User: On this target, a YkgJ family cysteine cluster protein from Archaea, one glutamate stands out: it sits in a loop near an aspartate, with an arginine close by, so a binder meets both charges at once. The chain shown may be only one domain of the protein. The binder is a 74-residue minibinder.

Target sequence: MELTEEDIRRIEKLGFKREGFTVTHADGRVTLKNVNGHCIFLDESTGKCTIYPHRPIGCRLYPIIYDEASGDVTVDPECPAAYTVSRKELEKARSKVLKLIKTIEREALARLRIHP
Starting binder sequence: QIINLENARYAQGLIRLGKRRFAFWEARGEGASAAMRAVLRRMRDFLERAAKSPPSPEALRDFLALMREEEALN

Modelled complex:
């Protein structure tokens, strides 16, 4: 899950260190750290998110996602409940997803520069 | 956190981010401003060359400046 700096700050206020729950990629994007093939905040015994009220924006919009290959907003075909998302729900979320991706990419680009 | 472009790994990262931005605009297919279209053409030209051979450090610096121009126009 791609994170904004706002998402990161919100999680830090819960007492987590940034380095403990993030991965910074070579393209400057920051994602949630995974452990054993799932989100670091997933409780394996309950199947519940341990930070549910404070979830990243991308988690709140799921299964509505950005498909970078098509450059457009879609419903994740890997979600078992994907067929339950109406066209109206998708269109209401479209502007939120596009705003999120613009923020992600702006913040990623800002992390890329040539050191003196 | 600042990522240094002098490292080959971070050069690949900048190219990946550029491909992602270009795909966004290509999917829209409609009238970006003349200034934006000129920037996108230069981005495409760079990405096509980078697909054939590793870009020079100078070309990477120019591409970073080009991506900052795209961001400012967006």

That glutamate is target Glu68, with Asp27 and Arg29 beside it. How should claims about binding be read here?

Expert: As model output: the structures and the outcomes are all computed, and none has been measured. In the starting design, binder helix 1 faces the acidic patch with Arg16 and Arg20, while the N-terminal loop and helix 3 lie along the target's C-terminal end, around Leu109 to His115.

User: Take helix 1 first. Leu17 packs on target Glu105, Ala108 and Leu109, and Arg20 forms salt bridges with Glu2, Glu68 and Glu105. What does p.Leu17Tyr with p.Arg20Gly do?

Expert: The variant is predicted to diminish binding greatly, so the starting design stays the running best. Neither new residue can be placed with confidence. Glycine has no side chain to replace the salt bridges, which probably hurts, but the pair cannot show how much each mutation contributes.

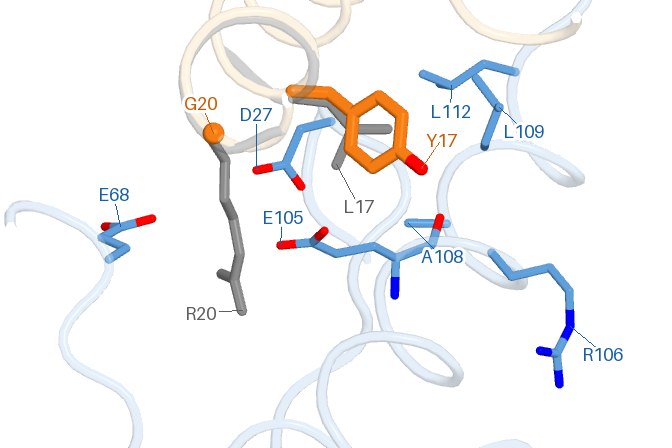
p.Leu17Tyr and p.Arg20Gly laid onto the earlier pose, with the old side chains gray, the new ones orange and target residues including Glu68, Glu105 and Leu109 blue. Dashes in these pictures mark polar contacts in a single prediction; the description keeps to bonds found in a majority of the models.

User: Gly13, also in helix 1, makes only slight contact with target Ala26 and Asp27. What about p.Gly13Ser?

Expert: Predicted affinity decreases, and the mutation is dropped. Ser13 does pack on Ala26 and Asp27, and Gln1 gains backbone hydrogen bonds with Arg111 and Arg113. Yet Ile3 loses its backbone bond with Arg111, and Ile2 and Asn4 lose their packing on Arg113 and His115. Perhaps the bulkier serine unsettles the loop's fit.

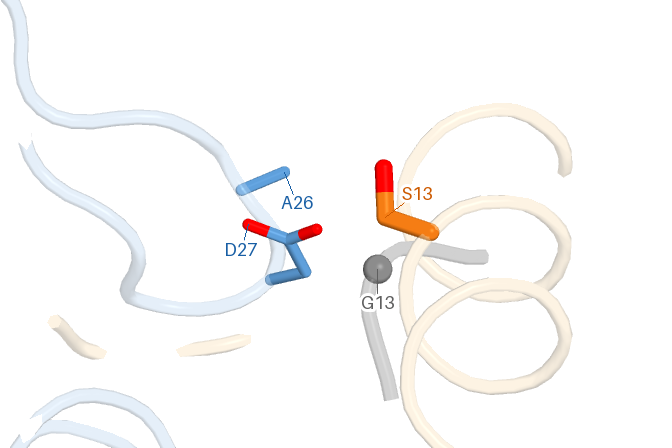
p.Gly13Ser beside target Ala26 and Asp27.

User: Arg16 bridges Asp27 and Glu68 but lies close to the like-charged Arg29. Arg61, in helix 3, packs on Ile114. What happens with p.Arg16Ala plus p.Arg61Lys?

Expert: A predicted loss, so neither is kept. Ala16 only grazes Asp27, and Lys61 has no steady contact with the target. Tyr10 also leaves Ala26, and Arg68 loses its hydrogen bond to the backbone of Leu112. Alanine's short, uncharged side chain cannot form the salt bridges, a likely factor, though the mutations came together.

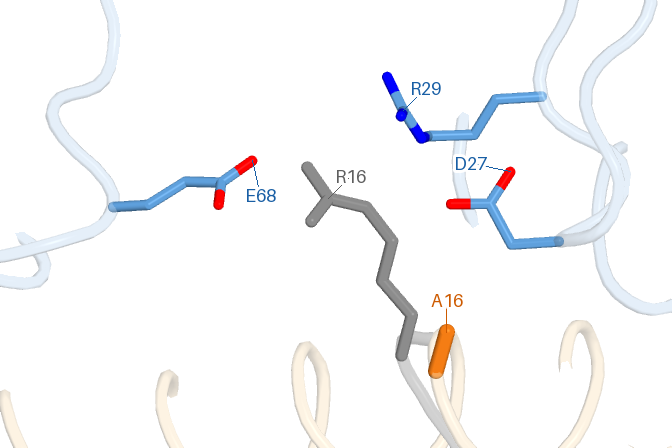
p.Arg16Ala near target Asp27, Arg29 and Glu68.

User: Still in helix 1, Arg9 packs on Ala26, and Ala23 lightly touches the stretch from Glu68 to Gly71. How does p.Arg9Met with p.Ala23Leu fare?

Expert: Binding is predicted to weaken, and the starting design remains the running best. Met9 touches Ala26 only lightly, and Leu23 gains no firm contact. Elsewhere, Ile3 loses its backbone hydrogen bonds with Arg111 and Arg113, and Asn4 its packing on His115. Those losses may matter most, but neither mutation can be singled out.

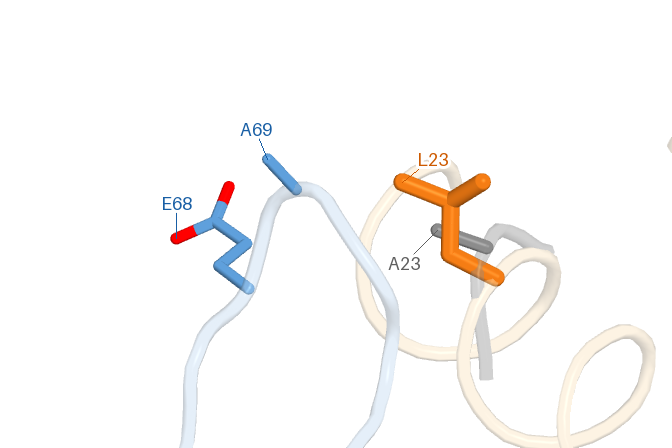
p.Ala23Leu near target Glu68 and Ala69.

User: Back to position 16, this time alone: p.Arg16His?

Expert: This variant is predicted to boost binding by a wide margin and becomes the running best. His16 replaces the salt bridges with hydrogen bonds to Asp27 and Glu68; Asn4 loses its packing on His115. A plausible reason is that histidine still engages both acids while putting less positive charge beside Arg29.

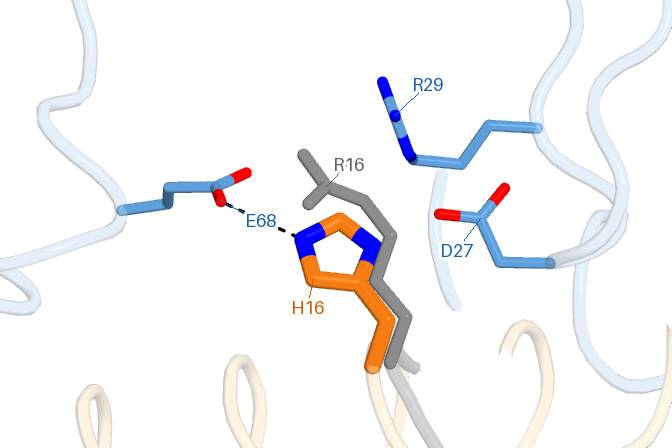
p.Arg16His near target Asp27, Arg29 and Glu68.

User: With His16 carried forward, what does p.His16Lys do?

Expert: It brings a large predicted loss, and His16 stays. Lys16 packs on Asp27 and forms a salt bridge with it, but the bond to Glu68 is gone. Lysine's full positive charge again sits close to Arg29, which may explain part of the drop.

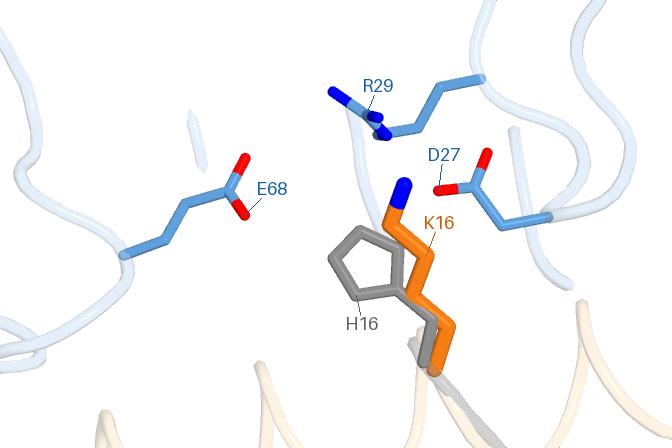
p.His16Lys near target Asp27, Arg29 and Glu68.

User: In this background Arg9 only brushes Ala26. What if its charge is reversed, p.Arg9Glu?

Expert: Predicted affinity increases, and Glu9 joins His16 in the running best. Glu9 packs on Ala26 more firmly than Arg9 did. That is a small change, and no charged partner appears on the target, so the contacts only partly explain the gain.

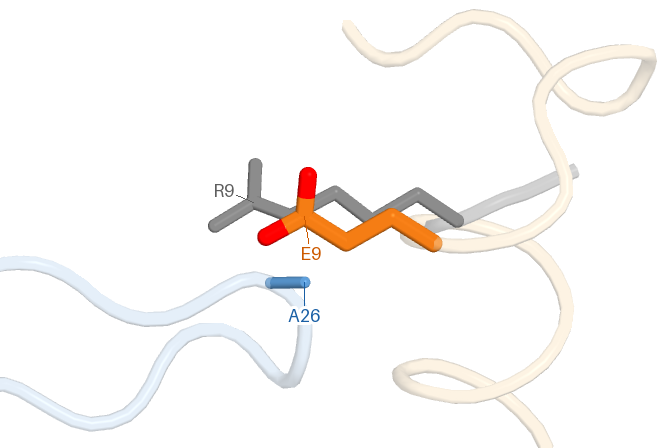
p.Arg9Glu beside target Ala26.

User: Ile2, in the N-terminal loop, now packs on His115. Does p.Ile2Tyr change anything?

Expert: There is practically no predicted change, and Ile2 is retained. The larger Tyr2 reaches Arg113 and Ile114 as well as His115, but Gln1 loses its hydrogen bond to the backbone of His25. The two effects may roughly cancel.

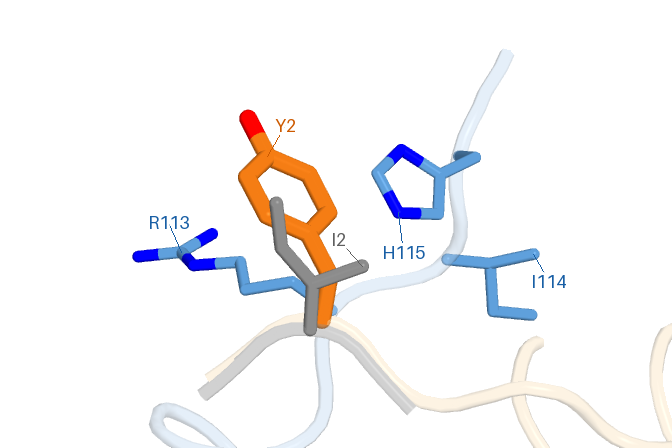
p.Ile2Tyr near target Arg113, Ile114 and His115.

User: A little further along that loop, Leu5 packs on Ile114. And p.Leu5Pro?

Expert: The variant is predicted to bind less well and is set aside. Pro5 still packs on Ile114. Arg21 gains packing on Glu105 and Asn74 on Lys102, while Phe24 leaves Lys102 and Gln1 loses its bond to His25. The contacts give no clear cause; proline's rigidity may suit this loop poorly.

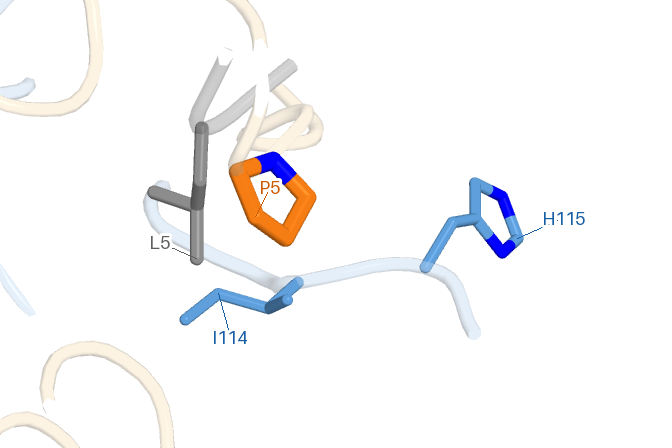
p.Leu5Pro near target Ile114 and His115.

User: Arg61 was changed earlier only alongside Arg16. What does p.Arg61Lys do by itself, in the present running best?

Expert: Predicted binding is essentially unchanged, so Arg61 stays. Lys61 keeps the packing on Ile114, although Leu64 loses its own contact there. Both side chains are long and positively charged, which probably makes the exchange easy.

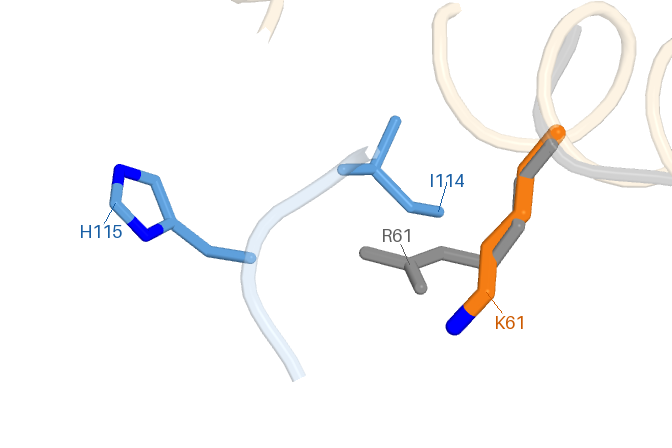
p.Arg61Lys near target Ile114 and His115.

User: Is the same exchange tolerated at the acidic patch? Arg20 bridges Glu2, Glu68 and Glu105, close to Arg29: p.Arg20Lys?

Expert: No, a large loss is predicted, and Arg20 remains. Lys20 keeps all three salt bridges and still lies near Arg29; it packs on Glu105 instead of Arg29, and Gln1 loses its bond to His25. These contacts hardly account for the size of the drop. Arginine's larger, flatter charged group may serve several acids better.

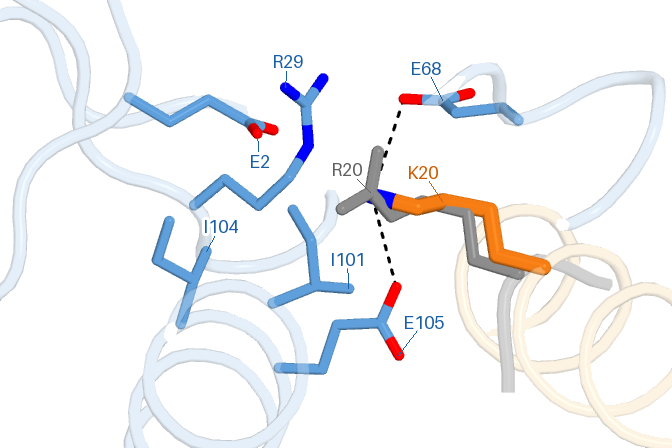
p.Arg20Lys among target residues including Glu2, Arg29, Glu68 and Glu105.

User: What about two tyrosines at once: p.Leu5Tyr, where leucine packs on Ile114, and p.His16Tyr, where histidine holds Asp27 and Glu68?

Expert: The pair is predicted to diminish binding severely, and both original residues stay. Neither tyrosine can be positioned reliably, so contacts cannot say why. Tyrosine is bulkier than leucine and may crowd the loop, but the damage cannot be divided between the sites.

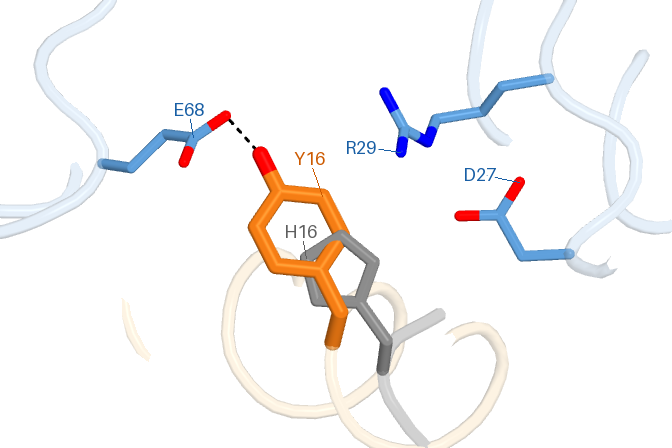
p.His16Tyr near target Asp27, Arg29 and Glu68.

User: Glu70 in helix 3 has no steady contact with the target. Does p.Glu70Asp matter?

Expert: Predicted affinity decreases, so Glu70 is kept. Asp70 has no steady contact either. Trp25 gains packing on Lys102, while Asn74 loses a hydrogen bond to that lysine. The lost bond may contribute, but the contacts do not really explain the result.

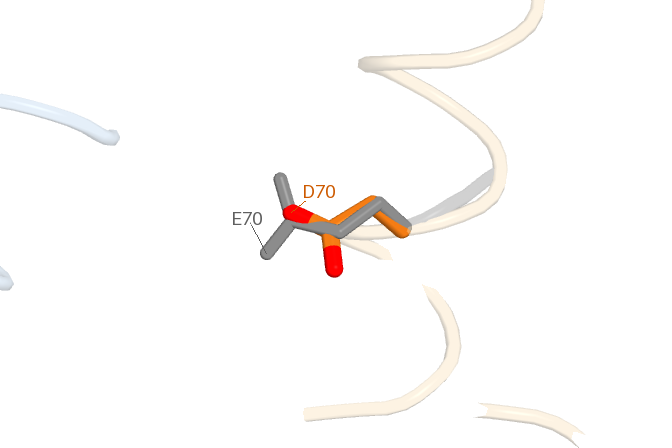
p.Glu70Asp, with no target residue close enough to be drawn.

User: Arg37 in helix 2 is also without target contact. And p.Arg37Leu?

Expert: No meaningful change is predicted, and Arg37 remains. Leu37 does not meet the target either, which fits a position away from the interface.

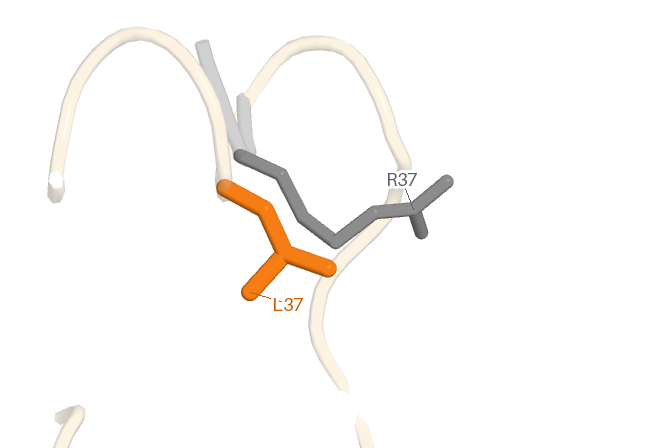
p.Arg37Leu, with no target residue close enough to be drawn.

User: Leu14 in helix 1 lightly touches Ala26 and Leu112, and Asn74, at the C-terminal end, hydrogen-bonds with Lys102. What do p.Leu14Ile and p.Asn74Gln do together?

Expert: A predicted gain, and both mutations are carried forward with His16 and Glu9. Ile14 keeps the same light contacts, and Gln74 merely grazes Lys102. Gln1 loses its bonds to His25, Arg111 and Arg113, while Ile2 now packs on Arg113 and Ile114, and Arg21 on Glu105. The added packing may outweigh the lost bonds, but the credit cannot be assigned to either mutation.

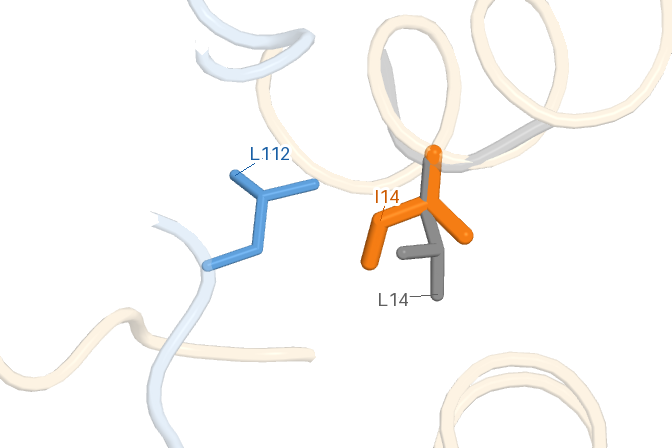
p.Leu14Ile near target Leu112.

User: Arg28, towards the end of helix 1, packs on Leu98 and hydrogen-bonds to the backbone of Gly71. What about p.Arg28Thr?

Expert: Binding is predicted to fall sharply, and Arg28 stays. Thr28 still packs on Leu98 but loses the bond to Gly71, probably because its side chain is too short. Ile2 also leaves Arg113, Leu64 leaves Ile114, and Arg61 loses its hydrogen bond to the backbone of His115.

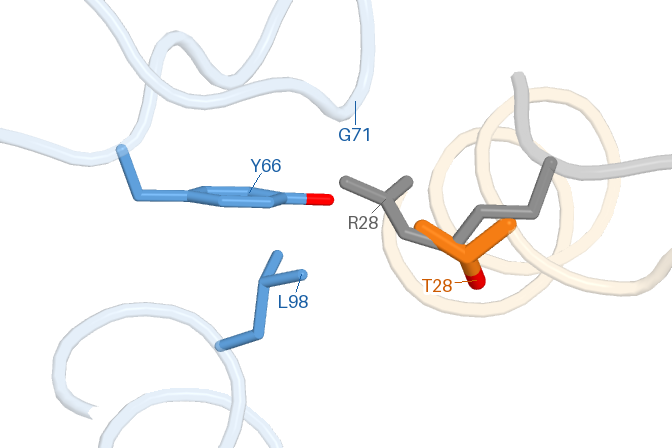
p.Arg28Thr near target Tyr66, Gly71 and Leu98.

User: Nearby, Phe24 packs on Tyr66, Leu98 and Lys102. Can p.Phe24Leu replace it?

Expert: Not without a predicted loss, so Phe24 is retained. Leu24 packs on Tyr66, Ile101 and Lys102 but not Leu98. His16 and Arg20 gain packing on Asp27 and Arg29, yet Ala27 leaves Gly71, and Arg28 loses both its Gly71 bond and its Leu98 packing while nearing the like-charged Lys102. Leucine is smaller and lacks an aromatic ring, so it may not hold this corner together as well.

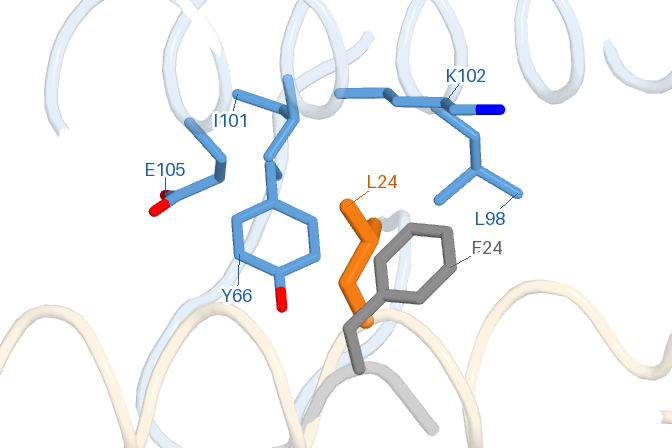
p.Phe24Leu near target residues including Tyr66, Leu98 and Lys102.

User: Which design is the overall best, then?

Expert: The one carrying p.Arg16His, p.Arg9Glu, p.Leu14Ile and p.Asn74Gln, predicted to bind far better than the start.

Final binder sequence: QIINLENAEYAQGIIHLGKRRFAFWEARGEGASAAMRAVLRRMRDFLERAAKSPPSPEALRDFLALMREEEALQ

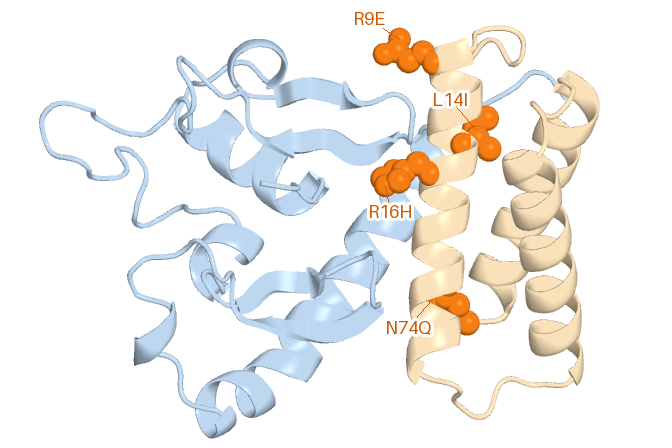
The whole final complex, with the target pale blue, the binder pale orange and the side chains that differ from the start as orange spheres.

User: What does this target want from a binder?

Expert: The predictions favor a helix that treats each charged position differently. Facing Asp27 and Glu68, position 16 does best with histidine, which bonds to both; arginine and lysine add charge beside Arg29 and fare much worse. Position 20 wants arginine for Glu2, Glu68 and Glu105, and even lysine is costly. Position 28 needs a long side chain that reaches the backbone of Gly71, as arginine does, and position 24 favors an aromatic ring against Tyr66 and Leu98. At position 9, by Ala26, glutamate is preferred to arginine, for reasons the contacts leave partly open.

Along Leu109 to His115, the predictions favor greasy packing from the N-terminal loop and helix 3. Leucine beats proline at position 5, while positions 2 and 61 tolerate the swaps tried. Isoleucine 14 and glutamine 74 help as a pair, with their shares unknown.

What to avoid is extra positive charge beside Arg29, a shortened side chain at position 28, and added bulk at Gly13. Distance from the target is no guarantee of freedom either: Arg37 can change without predicted cost, but Glu70 cannot.